Student: The target is a LytTR family transcriptional regulator from Cytophagia: MILSPTPTTHYNHQHRLPFEWAAVVRMKGESNYTVFVLANGHSYLSSKSLCVYQPHLPAGFVRVHKGCVVNREFVVRINPYTKGLLMQDGSTVEVARRRWREVVEVVAS
The starting design is a 65-residue minibinder: DEVDPSFVSPEVRRIFYEQVRRMVREAGSEEEVAEQFRELFGDHPNYEYVKRLFREMLEEIRREQ

Backbone model:
């Protein structure tokens, strides 16, 4: 096995994250902070706001409203009546009405 | 409950505390923990407040040991 001398992986231009994007279930914006909710059950607090990360989101990440981004890989169910997403962590995330069509296209693809 | 413009809610405070605990557990030294903290939060507008909170959390963690 080759151990690379390169830096540990991060895929964010403005902040090094100690986890892979694939591990992120959803992101929640809190004033000047972003909370990353991870698949391992932990949450990670970043000093950067959600808007800093938004231009750099990988494919499959979609903004569902101003304070929340979800990873489609962790969406369990789409509820068209409530315009909500059930996430693998058990949370329910509302989708802004104007974003619904785009969000469903990303999640259902 | 909240004391500054960067507002740290009880939920965010709890998340931060658990994050600091993980940093302490995984680091080889306190110097490494402090360096990681500085890299993550060093450019934050309320750095001095967050730094004070971080120090309080480190003291609490030490008392649990």
């Amino acid at each position: 096995m080759i151990l690379s001398p390169t830096p540990t992986t991060h895929y964010n231009h403005q902040h090094r994250l100690p986890f892979e994007w694939a591990a992120v279930v959803r992101m929640k914006g809190e004033s000047n902070y972003t909370v990353f909710v991870l698949a391992n059950g932990h949450s990670y607090l970043s000093s950067k706001s959600l808007c800093v990360y938004q231009p750099h989101l990988p494919a499959g990440f979609v903004r569902v409203h101003k304070g929340c981004v979800v990873n489609r890989e962790f969406v369990v169910r789409i509820n068209p009546y409530t315009k909500g997403l059930l996430m693998q962590d058990g949370s329910t995330v509302e989708v802004a009405r104007r974003r619904w069509r785009e969000v469903v296209e990303v999640v259902a693809s | 409950d909240e004391v500054d413009p960067s507002f740290v809610s009880p939920e965010v405070r709890r998340i931060f505390y658990e994050q600091v605990r993980r940093m302490v557990r995984e680091a080889g030294s306190e110097e490494e923990v402090a360096e990681q903290f500085r890299e993550l939060f060093g450019d934050h507008p309320n750095y001095e407040y967050v730094k004070r909170l971080f120090r309080e959390m480190l003291e609490e963690i030490r008392r649990e040991q």
How does it sit?

Tutor: Its first helix lies across the target's strands, with binder V12, F16 and Q19 against target L45, and binder I15 against target V35 and S43. Binder L40 and F41 join from the second helix. All structures and binding effects here are computed estimates that only experiments could confirm.

Student: Does the variant with S to D at position 6, Q to M at position 19 and L to Q at position 40 hold the target more tightly?

Tutor: Seemingly not; its predicted grip loosens greatly. Originally, S6 touches target Y33, while Q19 and L40 meet target Y44 and hydrogen-bond to target L45 and S47, respectively. The variant has no reliable placement, and no single mutation can be blamed.

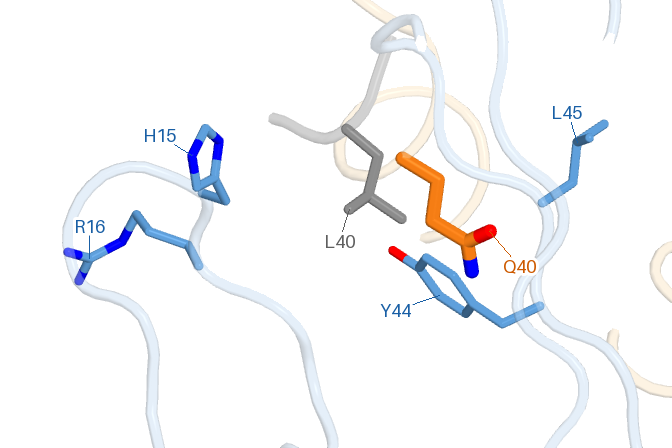
L to Q at position 40, with the old side chain gray, the new one orange, and target H15, R16, Y44 and L45 blue. In every panel, a dashed line is a polar contact in that particular model; some don't hold up in repeat predictions, and the text doesn't count them.

Student: Is Q to L at position 19 stronger or weaker than the starting design?

Tutor: Weaker, by prediction, with an uncertain pose. Leucine's side chain cannot hydrogen-bond, so it may forfeit glutamine's link to the backbone of target L45.

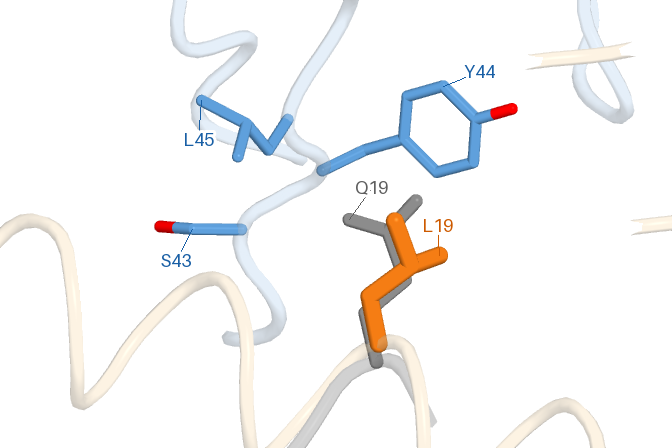
Q to L at position 19, overlaid on the earlier pose, near target Y44 and L45.

Student: Could R to W at position 22 boost binding?

Tutor: No, predicted binding falls. On the first helix, R22 rests against target H42 and hydrogen-bonds to the backbone of target S43. A rigid ring may lack arginine's reach, though where it sits is unclear.

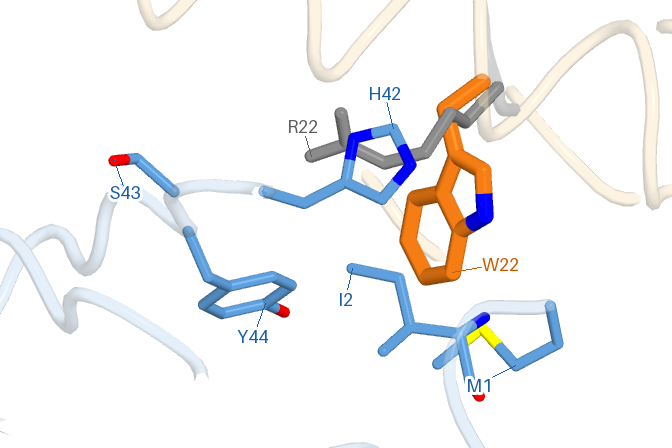
R to W at position 22, near target H42, S43 and Y44.

Student: Do E to N at position 11, F to L at position 16 and R to V at position 22 tighten the hold?

Tutor: Seemingly not; the modelled grip is far looser, with no dependable pose. E11's salt bridge to target K28, F16's packing against target L45 and R22's backbone bond are all at stake, so their effects cannot be separated.

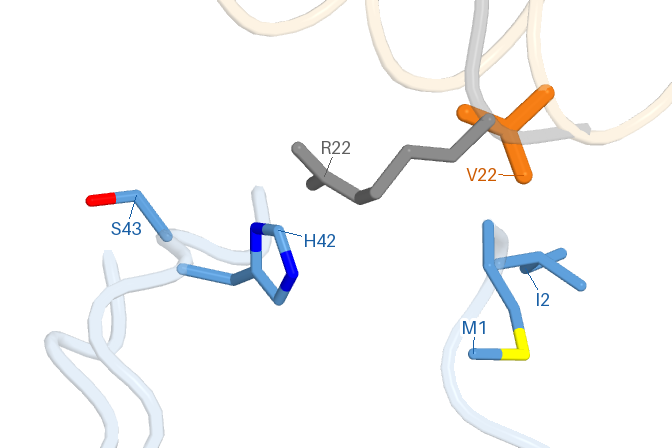
R to V at position 22, near target H42 and S43.

Student: Is I to L at position 15 stronger or weaker?

Tutor: Much weaker, as computed. Isoleucine branches closer to the backbone than leucine, which may suit the surface of target V35 and S43, but there is no trustworthy pose to confirm that.

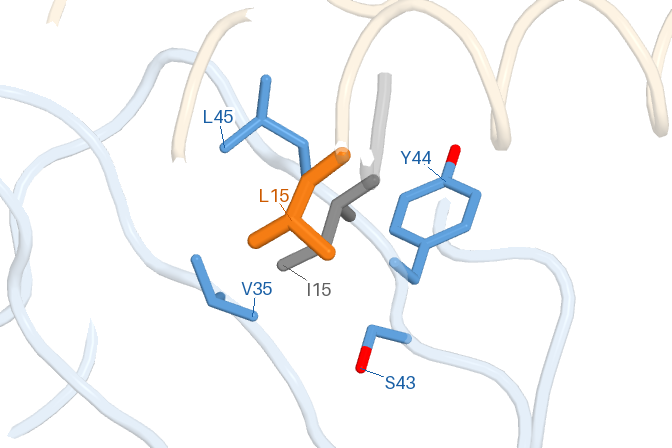
I to L at position 15, near target V35 and S43.

Student: Could V to I at position 8, E to A at position 39 and F to M at position 41 boost binding?

Tutor: No, they are expected to reduce it, and the placement is unresolved. Of the original residues, only F41 has steady contacts, with target L45 and S47. Losing its ring is a plausible but unisolated cause.

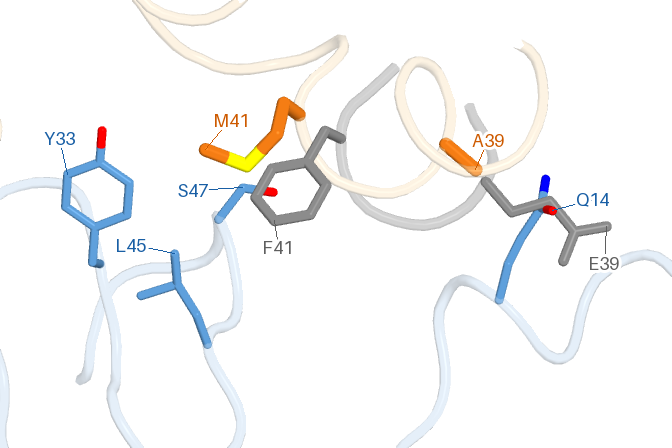
F to M at position 41 and E to A at position 39, with target Q14, Y33, L45 and S47.

Student: Does F to W at position 16 tighten the hold?

Tutor: Seemingly not; the predicted grip stays similar. Either ring lies against target L45, while binder S6 and H44 lose their packing against target Y33 and S47, respectively. The starting design stays.

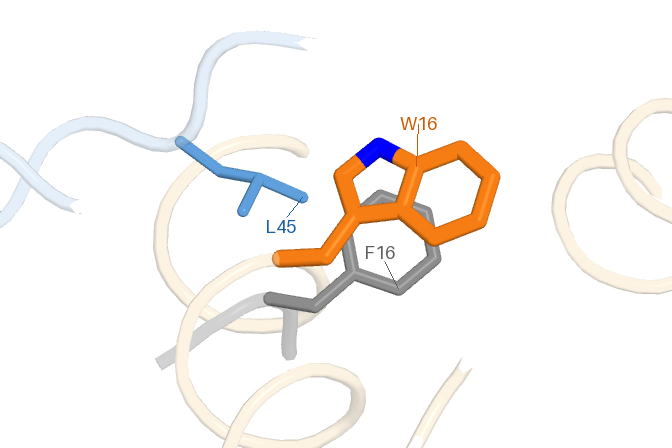
F to W at position 16, beside target L45.

Student: Is A to F at position 27 stronger or weaker?

Tutor: Much stronger, by prediction, making it the best design so far. Neither residue at this first-helix position steadily touches the target, so direct contact doesn't explain the gain. Elsewhere, binder S6 gains hydrogen bonds to target E30 and S31, and binder F41 meets target Y33, while binder L40 leaves target Y44.

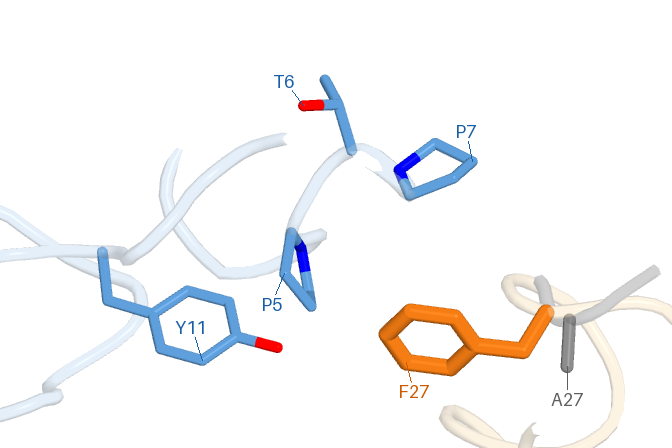
A to F at position 27, with the old binder overlaid on the new pose, and target P5, T6, P7 and Y11.

Student: Keeping F27, could E to S at position 26 boost binding?

Tutor: No, computed binding drops sharply. This neighbouring position goes from grazing target P5 to grazing target L3 and S4, which hardly explains the loss.

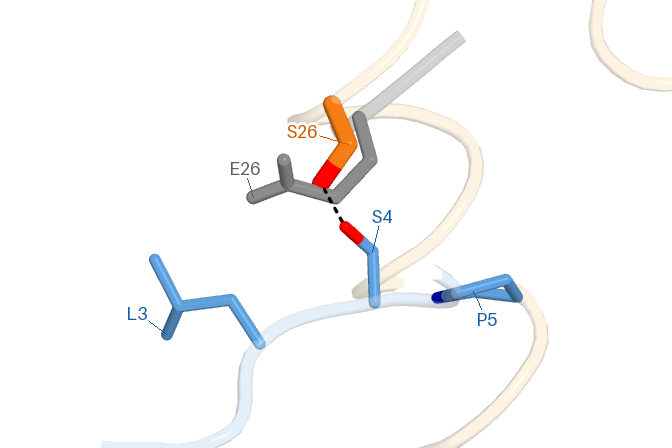
E to S at position 26, near target L3, S4 and P5.

Student: Does V to H at position 50, in the third helix, tighten the hold?

Tutor: Seemingly not; the modelled grip loosens greatly. Valine only brushes target Y33, whereas histidine packs against it and hydrogen-bonds to it. However, binder D4 loses its hold on that tyrosine, and binder S6 its bond to target E30. The new contact may cost more than it brings.

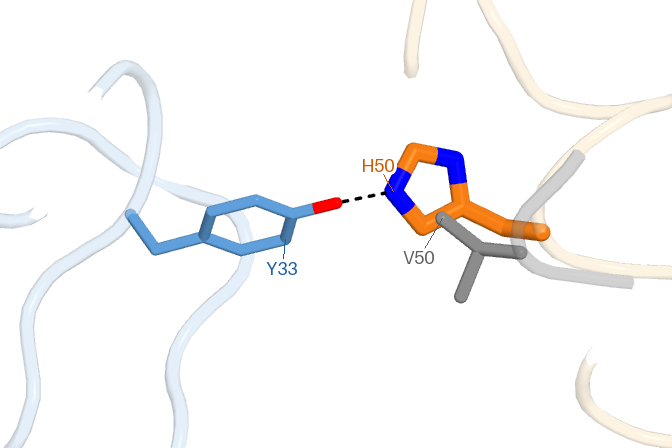
V to H at position 50, beside target Y33.

Student: Is V to Q at position 12 stronger or weaker than the best design so far?

Tutor: Stronger, as predicted, so it carries forward. Valine rests against target E30 and L45. Glutamine keeps the latter, reaches target Y33 and hydrogen-bonds to the backbone of target E30, suggesting that a longer, polar-tipped side chain suits this spot. The pose shifts: binder V8 replaces D4 against target Y33, and binder I15 reaches target Y44.

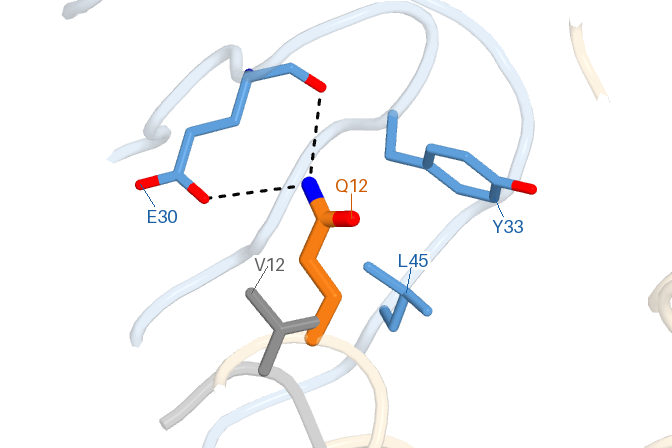
V to Q at position 12, near target E30, Y33 and L45.

Student: With Q12 and F27 in place, could E to R at position 39 boost binding?

Tutor: No, expected binding falls steeply. This second-helix position keeps its backbone hydrogen bond to target R16, but binder D43 and L40 lose packing against target R16 and P18, and binder R22 its bond to target H42. Those indirect losses may be responsible.

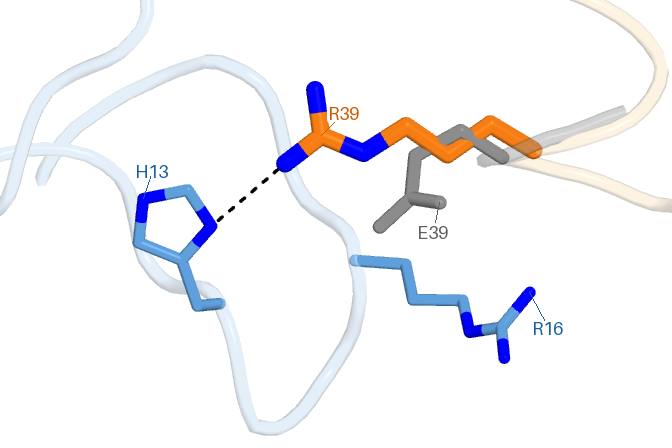
E to R at position 39, near target H13 and R16.

Student: Does V to H at position 50 tighten the hold now that Q12 is present?

Tutor: Seemingly not; the predicted grip is again far looser. Valine skims target S47, and histidine again bonds to target Y33, but binder E39, L40 and D43 lose contacts with target R16 and P18. It looks like another costly trade.

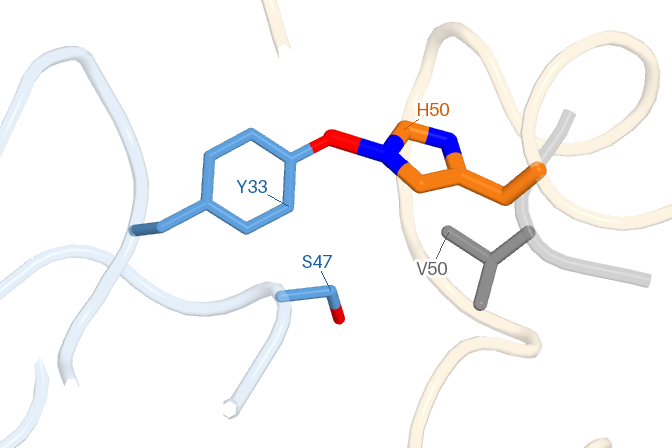
V to H at position 50, near target Y33 and S47.

Student: Is the variant with Q to F at position 19, Q to W at position 36 and Y to W at position 49 stronger or weaker?

Tutor: Far weaker, as modelled, and it cannot be placed reliably. Q19 hydrogen-bonds to target L45 and Q36 to target Y11, while Y49 just grazes target Y33. Bulky rings may disrupt those bonds, but each mutation's share is unknown.

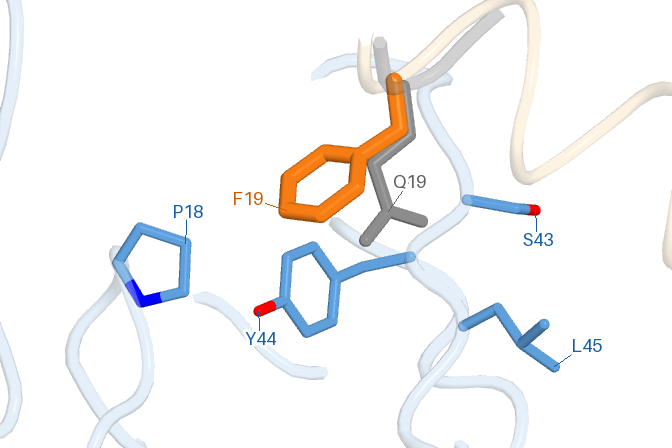
Q to F at position 19, overlaid on the earlier pose, near target P18, Y44 and L45.

Student: Could Q to E at position 36 boost binding?

Tutor: No, predicted binding is much reduced. This second-helix residue loses its hydrogen bond to target Y11 and merely brushes target M1. The pose shifts, and binder D43 loses its salt bridge to target R16. Glutamate is charged and cannot donate a hydrogen bond; either difference might matter.

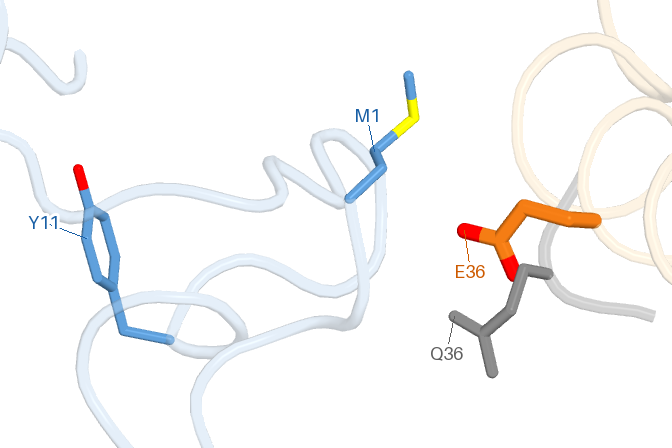
Q to E at position 36, with target M1 and Y11.

Student: Do S to R at position 9, E to H at position 11 and Q to V at position 19 tighten the hold?

Tutor: Seemingly not; the computed grip loosens greatly, leaving the pose in doubt. S9 only skims target E30, and E11 pairs with target K28. Valine cannot reproduce Q19's bond to the target backbone, though the other mutations may contribute.

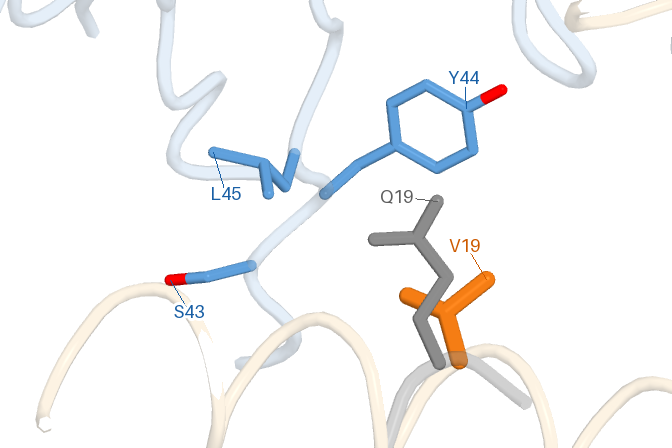
Q to V at position 19, overlaid on the earlier pose, near target Y44 and L45.

Student: Is Q to K at position 19 stronger or weaker?

Tutor: Far weaker, by prediction, with no settled pose. Lysine can donate hydrogen bonds, so the strand at target Y44 and L45 seems to prefer the shape and neutrality of glutamine's amide.

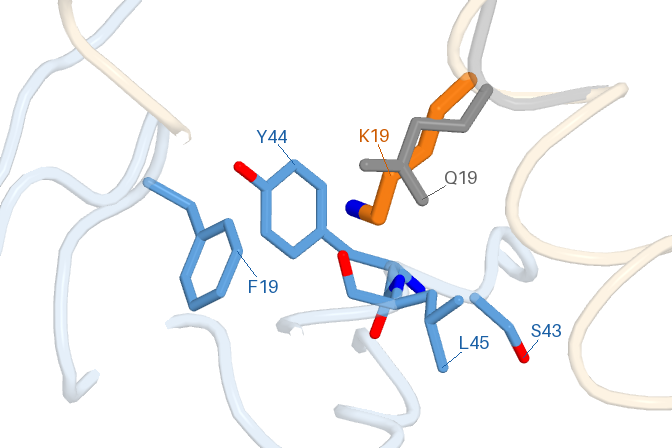
Q to K at position 19, overlaid on the earlier pose, near target F19, Y44 and L45.

Student: Could F to G at position 7, E to R at position 39 and L to Q at position 40 boost binding?

Tutor: Yes, predicted binding rises, and all three are kept. L40 lies against target Y11 and P18; glutamine keeps the proline contact and adds packing and a hydrogen bond with target Y44. Loop position 7 still grazes target Y33, position 39 keeps its backbone bond, and binder E11 parts from target K28 and E30. Q40 is a tempting explanation, but nothing isolates it. Both Q40 and R39 appear in earlier losing variants, so context seems to matter.

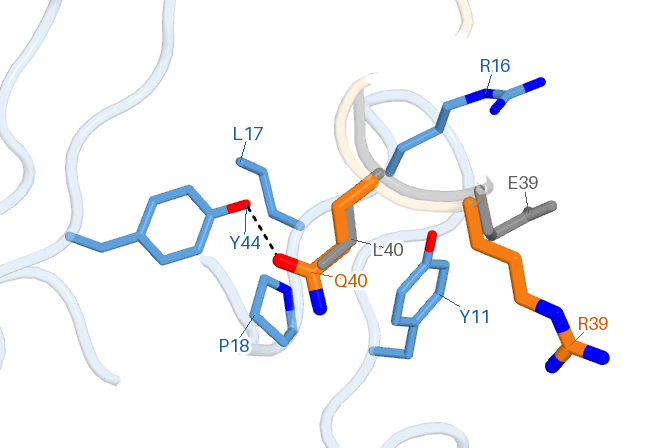
L to Q at position 40 and E to R at position 39, near target Y11, R16, P18 and Y44.

Student: Which design is best overall?

Tutor: That one, carrying G7, Q12, F27, R39 and Q40. It has a confidently modelled interface and is predicted to bind far better than the start: DEVDPSGVSPEQRRIFYEQVRRMVREFGSEEEVAEQFRRQFGDHPNYEYVKRLFREMLEEIRREQ

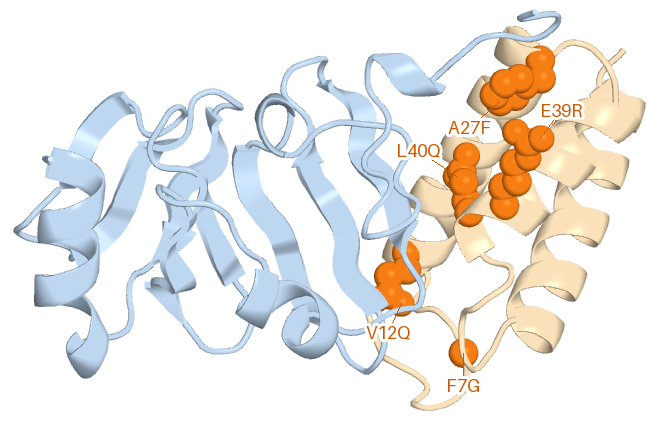
The final complex, with the target pale blue, the binder pale orange and the side chains that differ from the start as orange spheres.

Student: What does this target want from a binder?

Tutor: The predictions favor hydrophobic packing on target V35 and L45, from isoleucine at binder position 15 and an aromatic ring at 16. Around these, they favor long polar side chains that bond to the target's backbone: binder Q12, Q19 and R22.

Further along, they favor glutamine at binder position 36, with binder Q40 and F41 against target Y44, binder D43 pairing with target R16 and K48, and binder H44 and N46 bonding to target S47. Phenylalanine at binder position 27 is favored too, without any steady contact.

They argue against replacing binder Q19, and against tryptophan at 22, serine at 26 or histidine at 50. Even near matches, such as leucine at 15 or glutamate at 36, are predicted to be costly, and any new hydrogen bond has to be weighed against the contacts lost elsewhere.